Student: The target is a bacterial lambda phage tail tube protein N-terminal domain-containing protein, with this sequence: MSSLGVAGVGTLFRRWSGTEWDVVEEIKSITGPSPTRSTIDLTSLQSTDKYREFGAGFRDSGTVVLELIFRRDTYTTMKDDFEDDDLQNYEIVFPDAESTNLEFEGLVTEIPLTCPPDDAITFSVTIKISGKVEINSGSESNSPG

The starting design is an 84-residue minibinder: SEAISEQRLEFFEFLLDDVEELVEDIEEGDPEDPDEREDFEIDLRMAQGAAAPIRQQEAYFTPEQRALYEESKRLIAKAEALLQ

This is the structural model for those sequences.
Amino acid sequence: MSSLGVAGVGTLFRRWSGTEWDVVEEIKSITGPSPTRSTIDLTSLQSTDKYREFGAGFRDSGTVVLELIFRRDTYTTMKDDFEDDDLQNYEIVFPDAESTNLEFEGLVTEIPLTCPPDDAITFSVTIKISGKVEINSGSESNSPG
Amino acid sequence: SEAISEQRLEFFEFLLDDVEELVEDIEEGDPEDPDEREDFEIDLRMAQGAAAPIRQQEAYFTPEQRALYEESKRLIAKAEALLQ
């Protein structure tokens, strides 16, 4: 699994418009995905060594959080996703030679605005990932499945 | 800076346009219909959420920004009254 850390310079965030992948402009940072996995306690009353026993639970791909400088067009786009009940398709595209990307479906769940003292107005976008994150090369990222 | 001021002005213009549209939608719609009311209330909460934090930065408003902000507040109050 390649690193899922903080995105570097040249990293793009794109959303599927229904016909093409559109770059979301003015992103200051991308955080995530942060996958986790739960465990199921399987300890029985008949365990003889007095240690808890666990099984694998469901995987959760976590969230992606974007920080953006406010522009009307980008804010309106993400607000439309926030208001849409359907899953949307997104991808993070890294600037490596293969144009490695992380493609996922998600729901925009928060879009808070921030007004720092004497500075640009920004907003944050939280996307809850539904399902798994697909890792592709540039030749494999053309349309959502 | 001038770039910051221009970026902020775009936001104030957006807020005003957004609240003007909200008021028009409520006046043309049916705020007693449960589905429409839910949509109106979400839009109102978003406008309130946008307007409240920037009030704390009033010292940095240009005259244009202040005029847009004050009109936006007036229209938010009108939307609140229409949904009472």
């Amino acid at each position: 699994m390649s690193s899922l850390g903080v995105a570097g310079v040249g990293t793009l965030f794109r959303r599927w418009s229904g016909t093409e992948w559109d770059v979301v402009e003015e992103i200051k940072s991308i955080t995530g995905p942060s996958p986790t996995r739960s465990t199921i306690d399987l300890t029985s009353l008949q365990s003889t060594d007095k240690y808890r026993e666990f099984g694998a639970g469901f995987r959760d791909s976590g969230t992606v959080v974007l920080e953006l400088i406010f522009r009307r067009d980008t804010y309106t786009t993400m607000k439309d996703d926030f208001e849409d009940d359907d899953l949307q398709n997104y991808e993070i595209v890294f600037p490596d030679a293969e144009s490695t990307n992380l493609e996922f479906e998600g729901l925009v769940t928060e879009i808070p605005l921030t007004c720092p003292p004497d500075d640009a107005i920004t907003f944050s976008v939280t996307i809850k990932i539904s399902g798994k994150v697909e890792i592709n090369s540039g030749s494999e990222s053309n349309s959502p499945g | 800076s001038e770039a910051i001021s221009e970026q902020r002005l775009e936001f104030f213009e957006f807020l005003l346009d957004d609240v003007e549209e909200l008021v028009e939608d409520i006046e043309e719609g049916d705020p007693e219909d449960p589905d429409e009311r839910e949509d109106f209330e979400i839009d109102l909460r978003m406008a309130q959420g946008a307007a409240a934090p920037i009030r704390q930065q009033e010292a940095y408003f240009t005259p244009e920004q202040r005029a847009l902000y004050e009109e936006s507040k007036r229209l938010i109050a009108k939307a609140e009254a229409l949904l009472q």

Where do they meet?

Tutor: The binder's first helix lies against target Phe70, Arg72, Tyr75 and Ile121. Its second meets target Lys79, Phe82 and the loop around Cys115 and Pro117. All structures and binding effects here are computed, not measured. Each variant is compared with the template, the best design so far.

Student: What about tryptophan in place of Phe14 and alanine in place of Glu24? Phe14 rests against target Phe70, Arg72 and Tyr75, while Glu24 has no steady target partner.

Tutor: The pair is predicted to be tolerated, with no clear gain, so the template stays. Trp14 keeps the same neighbors, suggesting room for a larger ring, and Ala24 stays off the interface.

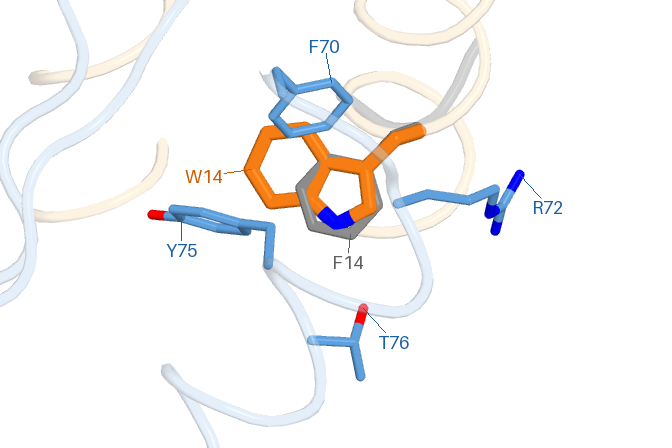
Tryptophan in place of Phe14 near target Phe70, Arg72 and Tyr75, with the old side chain gray, the new orange and target residues blue. These views use one predicted model apiece and draw its polar contacts as dashes; only those that persist from model to model count as bonds in the text.

Student: And aspartate in place of Glu10, leucine in place of Phe14 and tryptophan in place of Tyr60? Glu10 hydrogen-bonds to the target's Arg72 backbone, and Tyr60 lies against target Pro117 and Asp118.

Tutor: This variant is expected to reduce affinity. Leu14 and Trp60 keep their predecessors' partners, but the shorter Asp10 loses the hydrogen bond. That loss or the missing aromatic ring at 14 may matter, though neither is isolated.

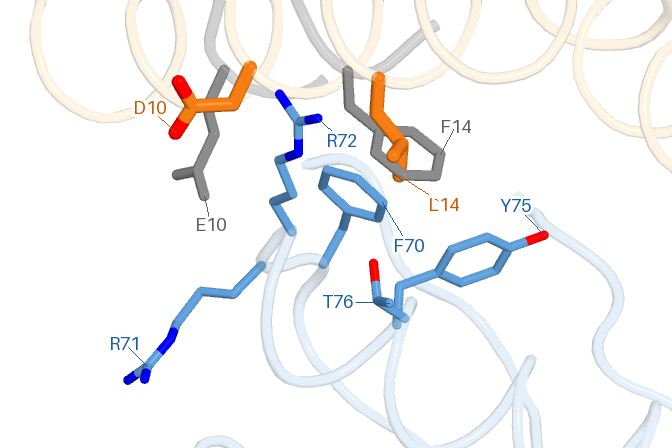
Leucine in place of Phe14 and aspartate in place of Glu10, near target Phe70, Arg72 and Tyr75.

Student: What of glutamine in place of both Glu10 and Asp17, with histidine in place of Asp18? Asp17 forms a salt bridge with target Arg72, and Asp18 grazes target Lys79.

Tutor: Together they are predicted to be damaging. Gln10 loses the backbone bond, Gln17 offers Arg72 only a hydrogen bond, and His18 remains marginal. Removing acids probably suits this positively charged patch poorly.

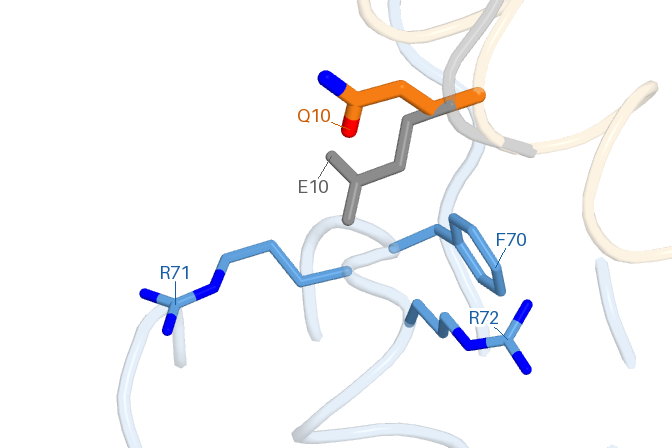
Glutamine in place of Glu10, near target Phe70, Arg71 and Arg72.

Student: Suppose we put asparagine in place of Gln7, aspartate in place of Glu10 and glutamate in place of Asp17. Gln7 hydrogen-bonds to the backbone of target Phe70 and Ile121, and touches Ile69, Ala120 and Ile121.

Tutor: Predicted affinity is about unchanged, and the template stays. Asn7 keeps the backbone bonds with less packing, and Glu17 keeps the salt bridge. Asp10 again loses its hydrogen bond, so that bond seems dispensable here.

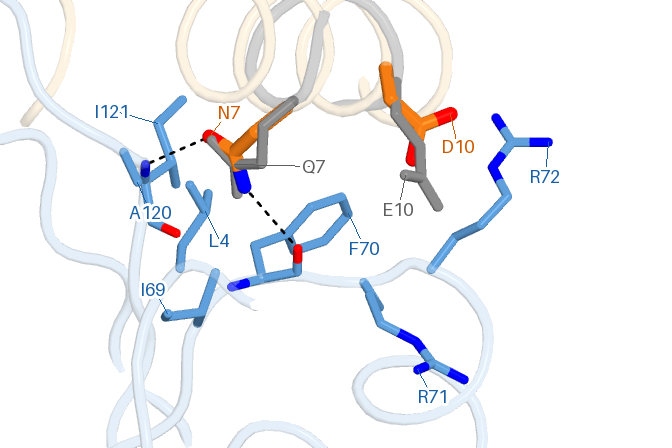
Asparagine in place of Gln7 and aspartate in place of Glu10, near target Phe70, Arg72, Ala120 and Ile121.

Student: How about arginine in place of Gln7, aspartate in place of Glu10 and phenylalanine in place of Met46? Met46 sits against target Lys79, Phe82 and Ile111.

Tutor: The combination is predicted to be damaging. Phe46 keeps those neighbors and Asp10 has no steady partner. Arg7 reaches target Glu26 and still bonds to Phe70, but loses Ile121 and its packing, which may be the cost.

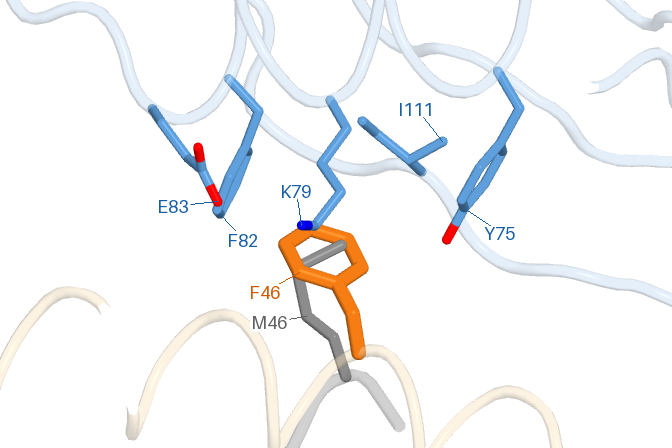
Phenylalanine in place of Met46, near target Lys79, Phe82 and Ile111.

Student: What does tryptophan in place of Phe14 do alone, at that spot against target Phe70, Arg72 and Tyr75?

Tutor: It is predicted to be tolerated, without displacing the template. The same partners remain, and binder Ile54 picks up target Ile121. Either ring appears to serve in this setting.

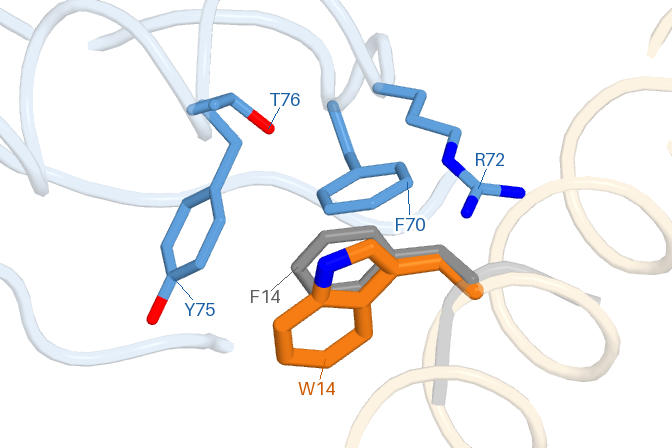
Tryptophan in place of Phe14, beside target Phe70, Arg72, Tyr75 and Thr76.

Student: And lysine in place of Arg8, with isoleucine in place of Phe14? Arg8 hydrogen-bonds to the backbone of target Pro116 and Asp119 and leans on Ile121.

Tutor: These are expected to reduce affinity sharply. No reliable bound arrangement emerges, so contacts cannot explain it. Lysine has fewer hydrogen-bond donors, and branched isoleucine may fill an aromatic ring's space poorly.

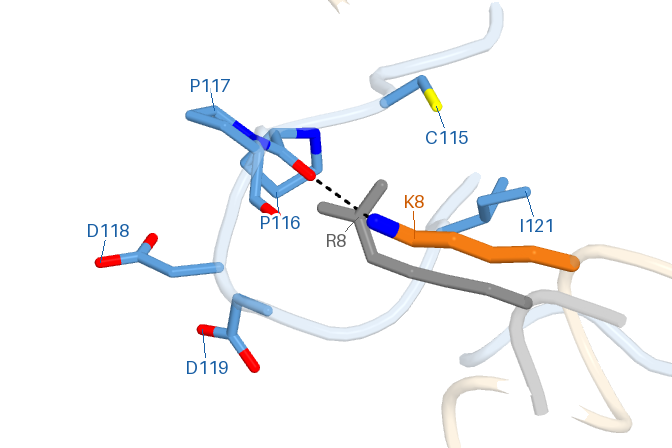
Lysine in place of Arg8, near target Pro116, Asp119 and Ile121.

Student: What if isoleucine in place of Phe14 comes with proline in place of Glu13, which only brushes target Arg72?

Tutor: That is predicted to be severely damaging, again with no trustworthy placement. Proline may disrupt the first helix, so Ile14 cannot be blamed alone.

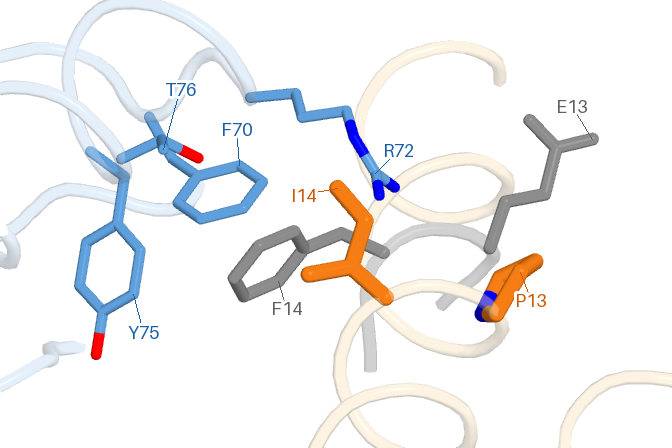
Isoleucine in place of Phe14 and proline in place of Glu13, near target Phe70, Arg72 and Tyr75.

Student: Consider leucine in place of Ile4, glutamate in place of Ser5 and alanine in place of Pro53. Ile4 touches target Asp119 and Ala120, and the others make no steady contact.

Tutor: This variant is expected to enhance affinity greatly and becomes the template. Leu4 keeps the same partners, Glu5 has none, and Ala53 meets target Cys115. Binder Asp18 now forms a salt bridge with target Lys79, and Glu10 and Ile54 gain packing, though Arg8 loses contacts. Removing proline may let the second helix settle closer, but the mutations share the credit.

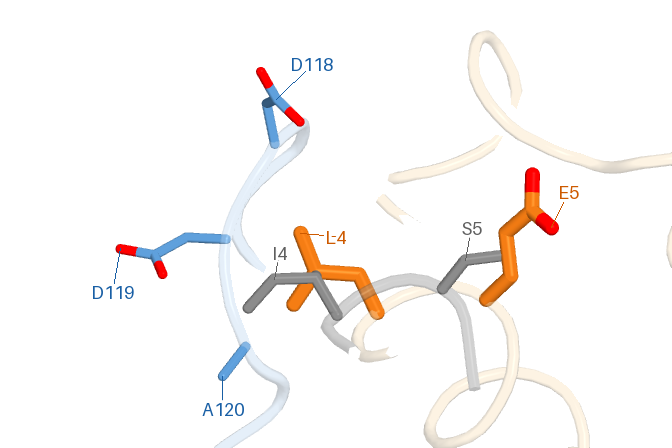
Leucine in place of Ile4 and glutamate in place of Ser5, near target Asp118, Asp119 and Ala120.

Student: What about tyrosine in place of Glu10 and isoleucine in place of both Gln56 and Gln57? Glu10 holds target Arg72, and Gln56 skims target Cys115 and Pro117. Gln57 lies along that loop, hydrogen-bonding to the Pro116 and Asp119 backbone.

Tutor: The set is predicted to be highly damaging, and the binder cannot be placed with confidence. Isoleucine's side chain cannot reproduce Gln57's hydrogen bonds, which is one plausible cause.

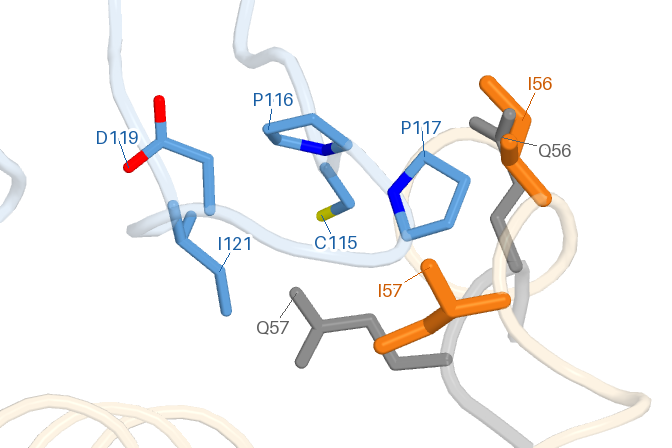
Isoleucine in place of Gln57 and Gln56, near target Cys115, Pro116, Pro117 and Asp119.

Student: And just tryptophan in place of Gln7, which is tucked against target Phe70, Ala120 and Ile121 and bonded to the backbone there?

Tutor: That alone is expected to reduce affinity drastically. No dependable complex is modelled. The bulky ring probably neither fits nor satisfies the backbone groups that an amide does.

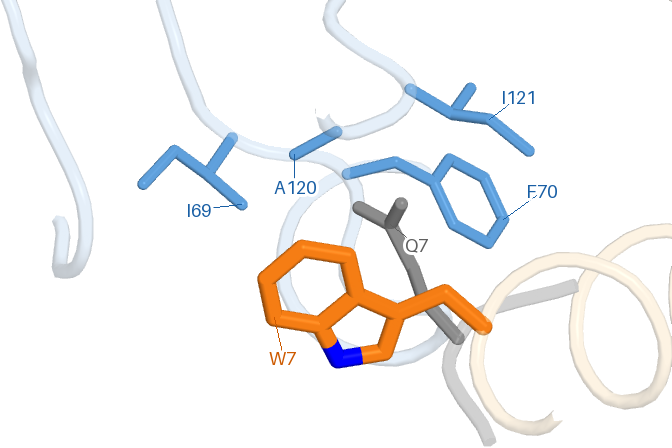
Tryptophan in place of Gln7, near target Ile69, Phe70, Ala120 and Ile121.

Student: Take tyrosine in place of Phe11, isoleucine in place of Phe14 and glutamine in place of Asp18. Phe11 nestles among target Phe70, Leu113 and Ile121, and Asp18 pairs with target Lys79.

Tutor: They are predicted to be very damaging, leaving the binding geometry uncertain. Tyr11 may bury a hydroxyl among nonpolar groups, and Gln18 cannot form a salt bridge. Ile14 recurs in these large losses, though never alone.

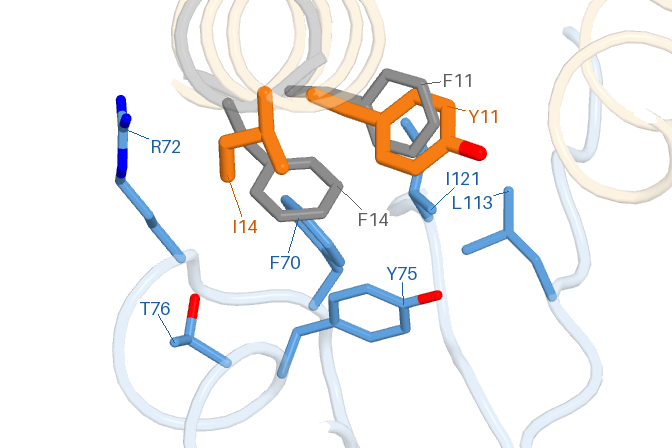
Tyrosine in place of Phe11 and isoleucine in place of Phe14, near target Phe70, Tyr75, Leu113 and Ile121.

Student: How do arginine in place of Ala53 and lysine in place of Tyr60 fare? Ala53 touches target Cys115, and Tyr60 covers target Pro117 and Asp118.

Tutor: They are expected to reduce affinity. Lys60 gains a salt bridge to Asp118 but gives up the ring's packing, while Arg53 only skims target Leu113 and Cys115. Binder Ile54 and Gln57 lose contacts as Arg8 gains some. Close packing probably serves this loop better than long charged chains.

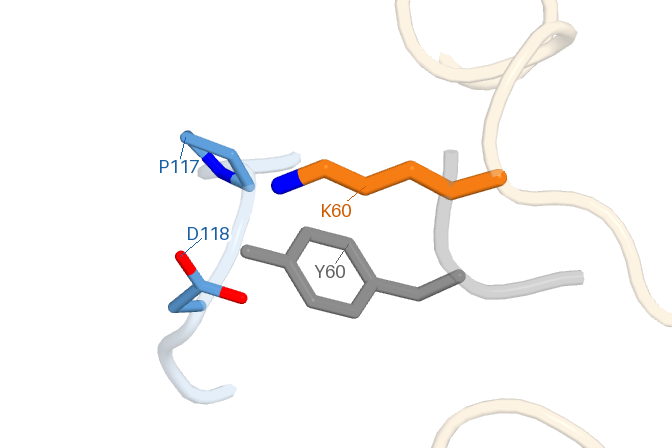
Lysine in place of Tyr60, near target Pro117 and Asp118.

Student: What about tryptophan in place of Phe14 on the current template, where Phe14 still meets target Phe70, Arg72 and Tyr75?

Tutor: Here it is predicted to be advantageous and is carried forward. Its partners are unchanged, so they do not explain the difference from before. Perhaps the mutations at 4, 5 and 53 seat the larger ring better.

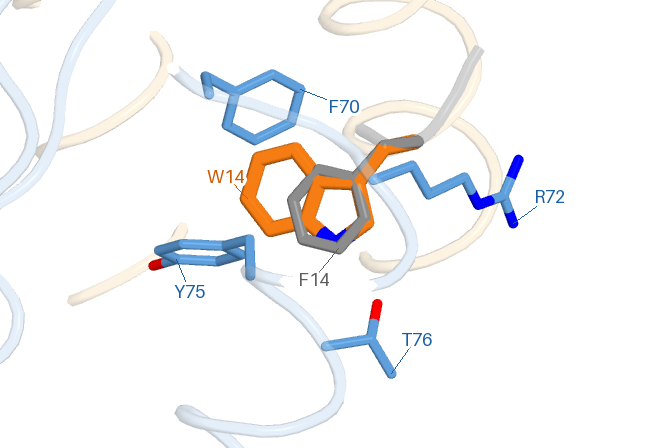
Tryptophan in place of Phe14, among target Phe70, Arg72, Tyr75 and Thr76.

Student: And lysine in place of Gln7 with glutamate in place of Asp17? Gln7 still bonds to the target's backbone, and Asp17 rests on and pairs with target Arg72.

Tutor: Expected affinity falls steeply. Lys7 trades its backbone bonds and packing for a salt bridge with target Glu26, while Glu17 keeps its bridge but not its packing. Binder Glu10, Asp18 and Ala53 also lose contacts, though Arg8 and Asp43 gain some. Lys7 is the likelier cause, since Glu17 appears in an earlier tolerated variant.

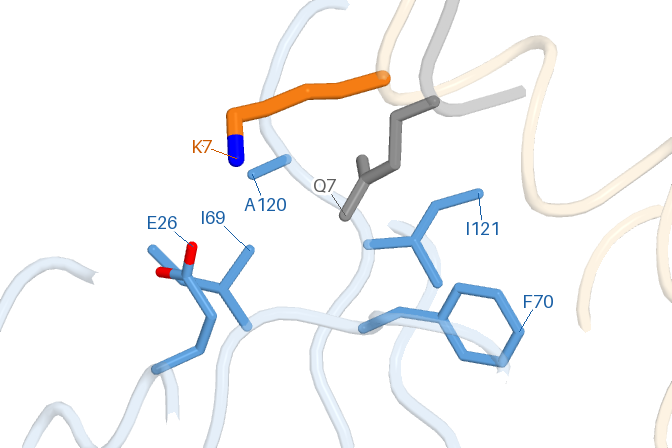
Lysine in place of Gln7, near target Glu26, Phe70, Ala120 and Ile121.

Student: What of isoleucine in place of Met46 and aspartate in place of Gly49? Met46 contacts target Lys79, Phe82 and Ile111, and Gly49 has no steady partner.

Tutor: The pair is expected to enhance affinity and enters the template. Ile46 keeps Lys79 and Phe82 but loses Ile111, Asp49 makes no steady contact, and binder Asp43 regains a salt bridge with Lys79. That bridge may help, as may a steadier helix without glycine, but neither mutation is isolated.

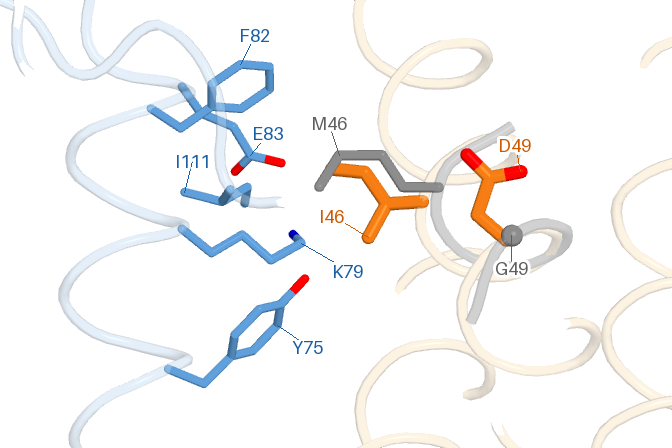
Isoleucine in place of Met46 and aspartate in place of Gly49, near target Lys79, Phe82 and Ile111.

Student: Which design comes out best overall?

Tutor: That latest template, carrying Leu4, Glu5, Trp14, Ile46, Asp49 and Ala53. Its interface is confidently modelled, and it is predicted to bind far better than the start: SEALEEQRLEFFEWLLDDVEELVEDIEEGDPEDPDEREDFEIDLRIAQDAAAAIRQQEAYFTPEQRALYEESKRLIAKAEALLQ

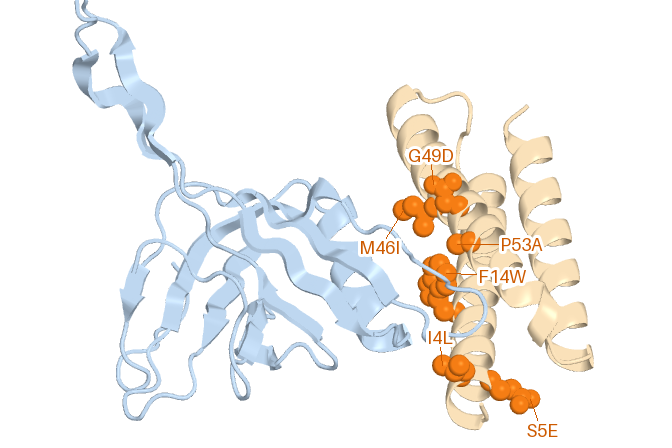
The final complex, with the target pale blue, the binder pale orange and side chains that differ from the start as orange spheres.

Student: So what does this target want from a binder?

Tutor: The predictions favor an amide at binder position 7, bonding to the backbone of target Phe70 and Ile121, with Phe11 against the nonpolar patch and an aromatic at 14, tryptophan in the final setting. They favor acids at 10 and 17 beside target Arg72, and at 18 and 43 beside Lys79. Nonpolar Leu4 and Ile46 add packing, while small Ala53, Ile54, hydrogen-bonding Gln57 and aromatic Tyr60 follow the target's loop.

They disfavor tryptophan at 7 most directly. Judging from combined mutations, also avoid positive charges at 7, 53 and 60, leucine or isoleucine at 14, proline within the helices, and loss of the acids or Gln57.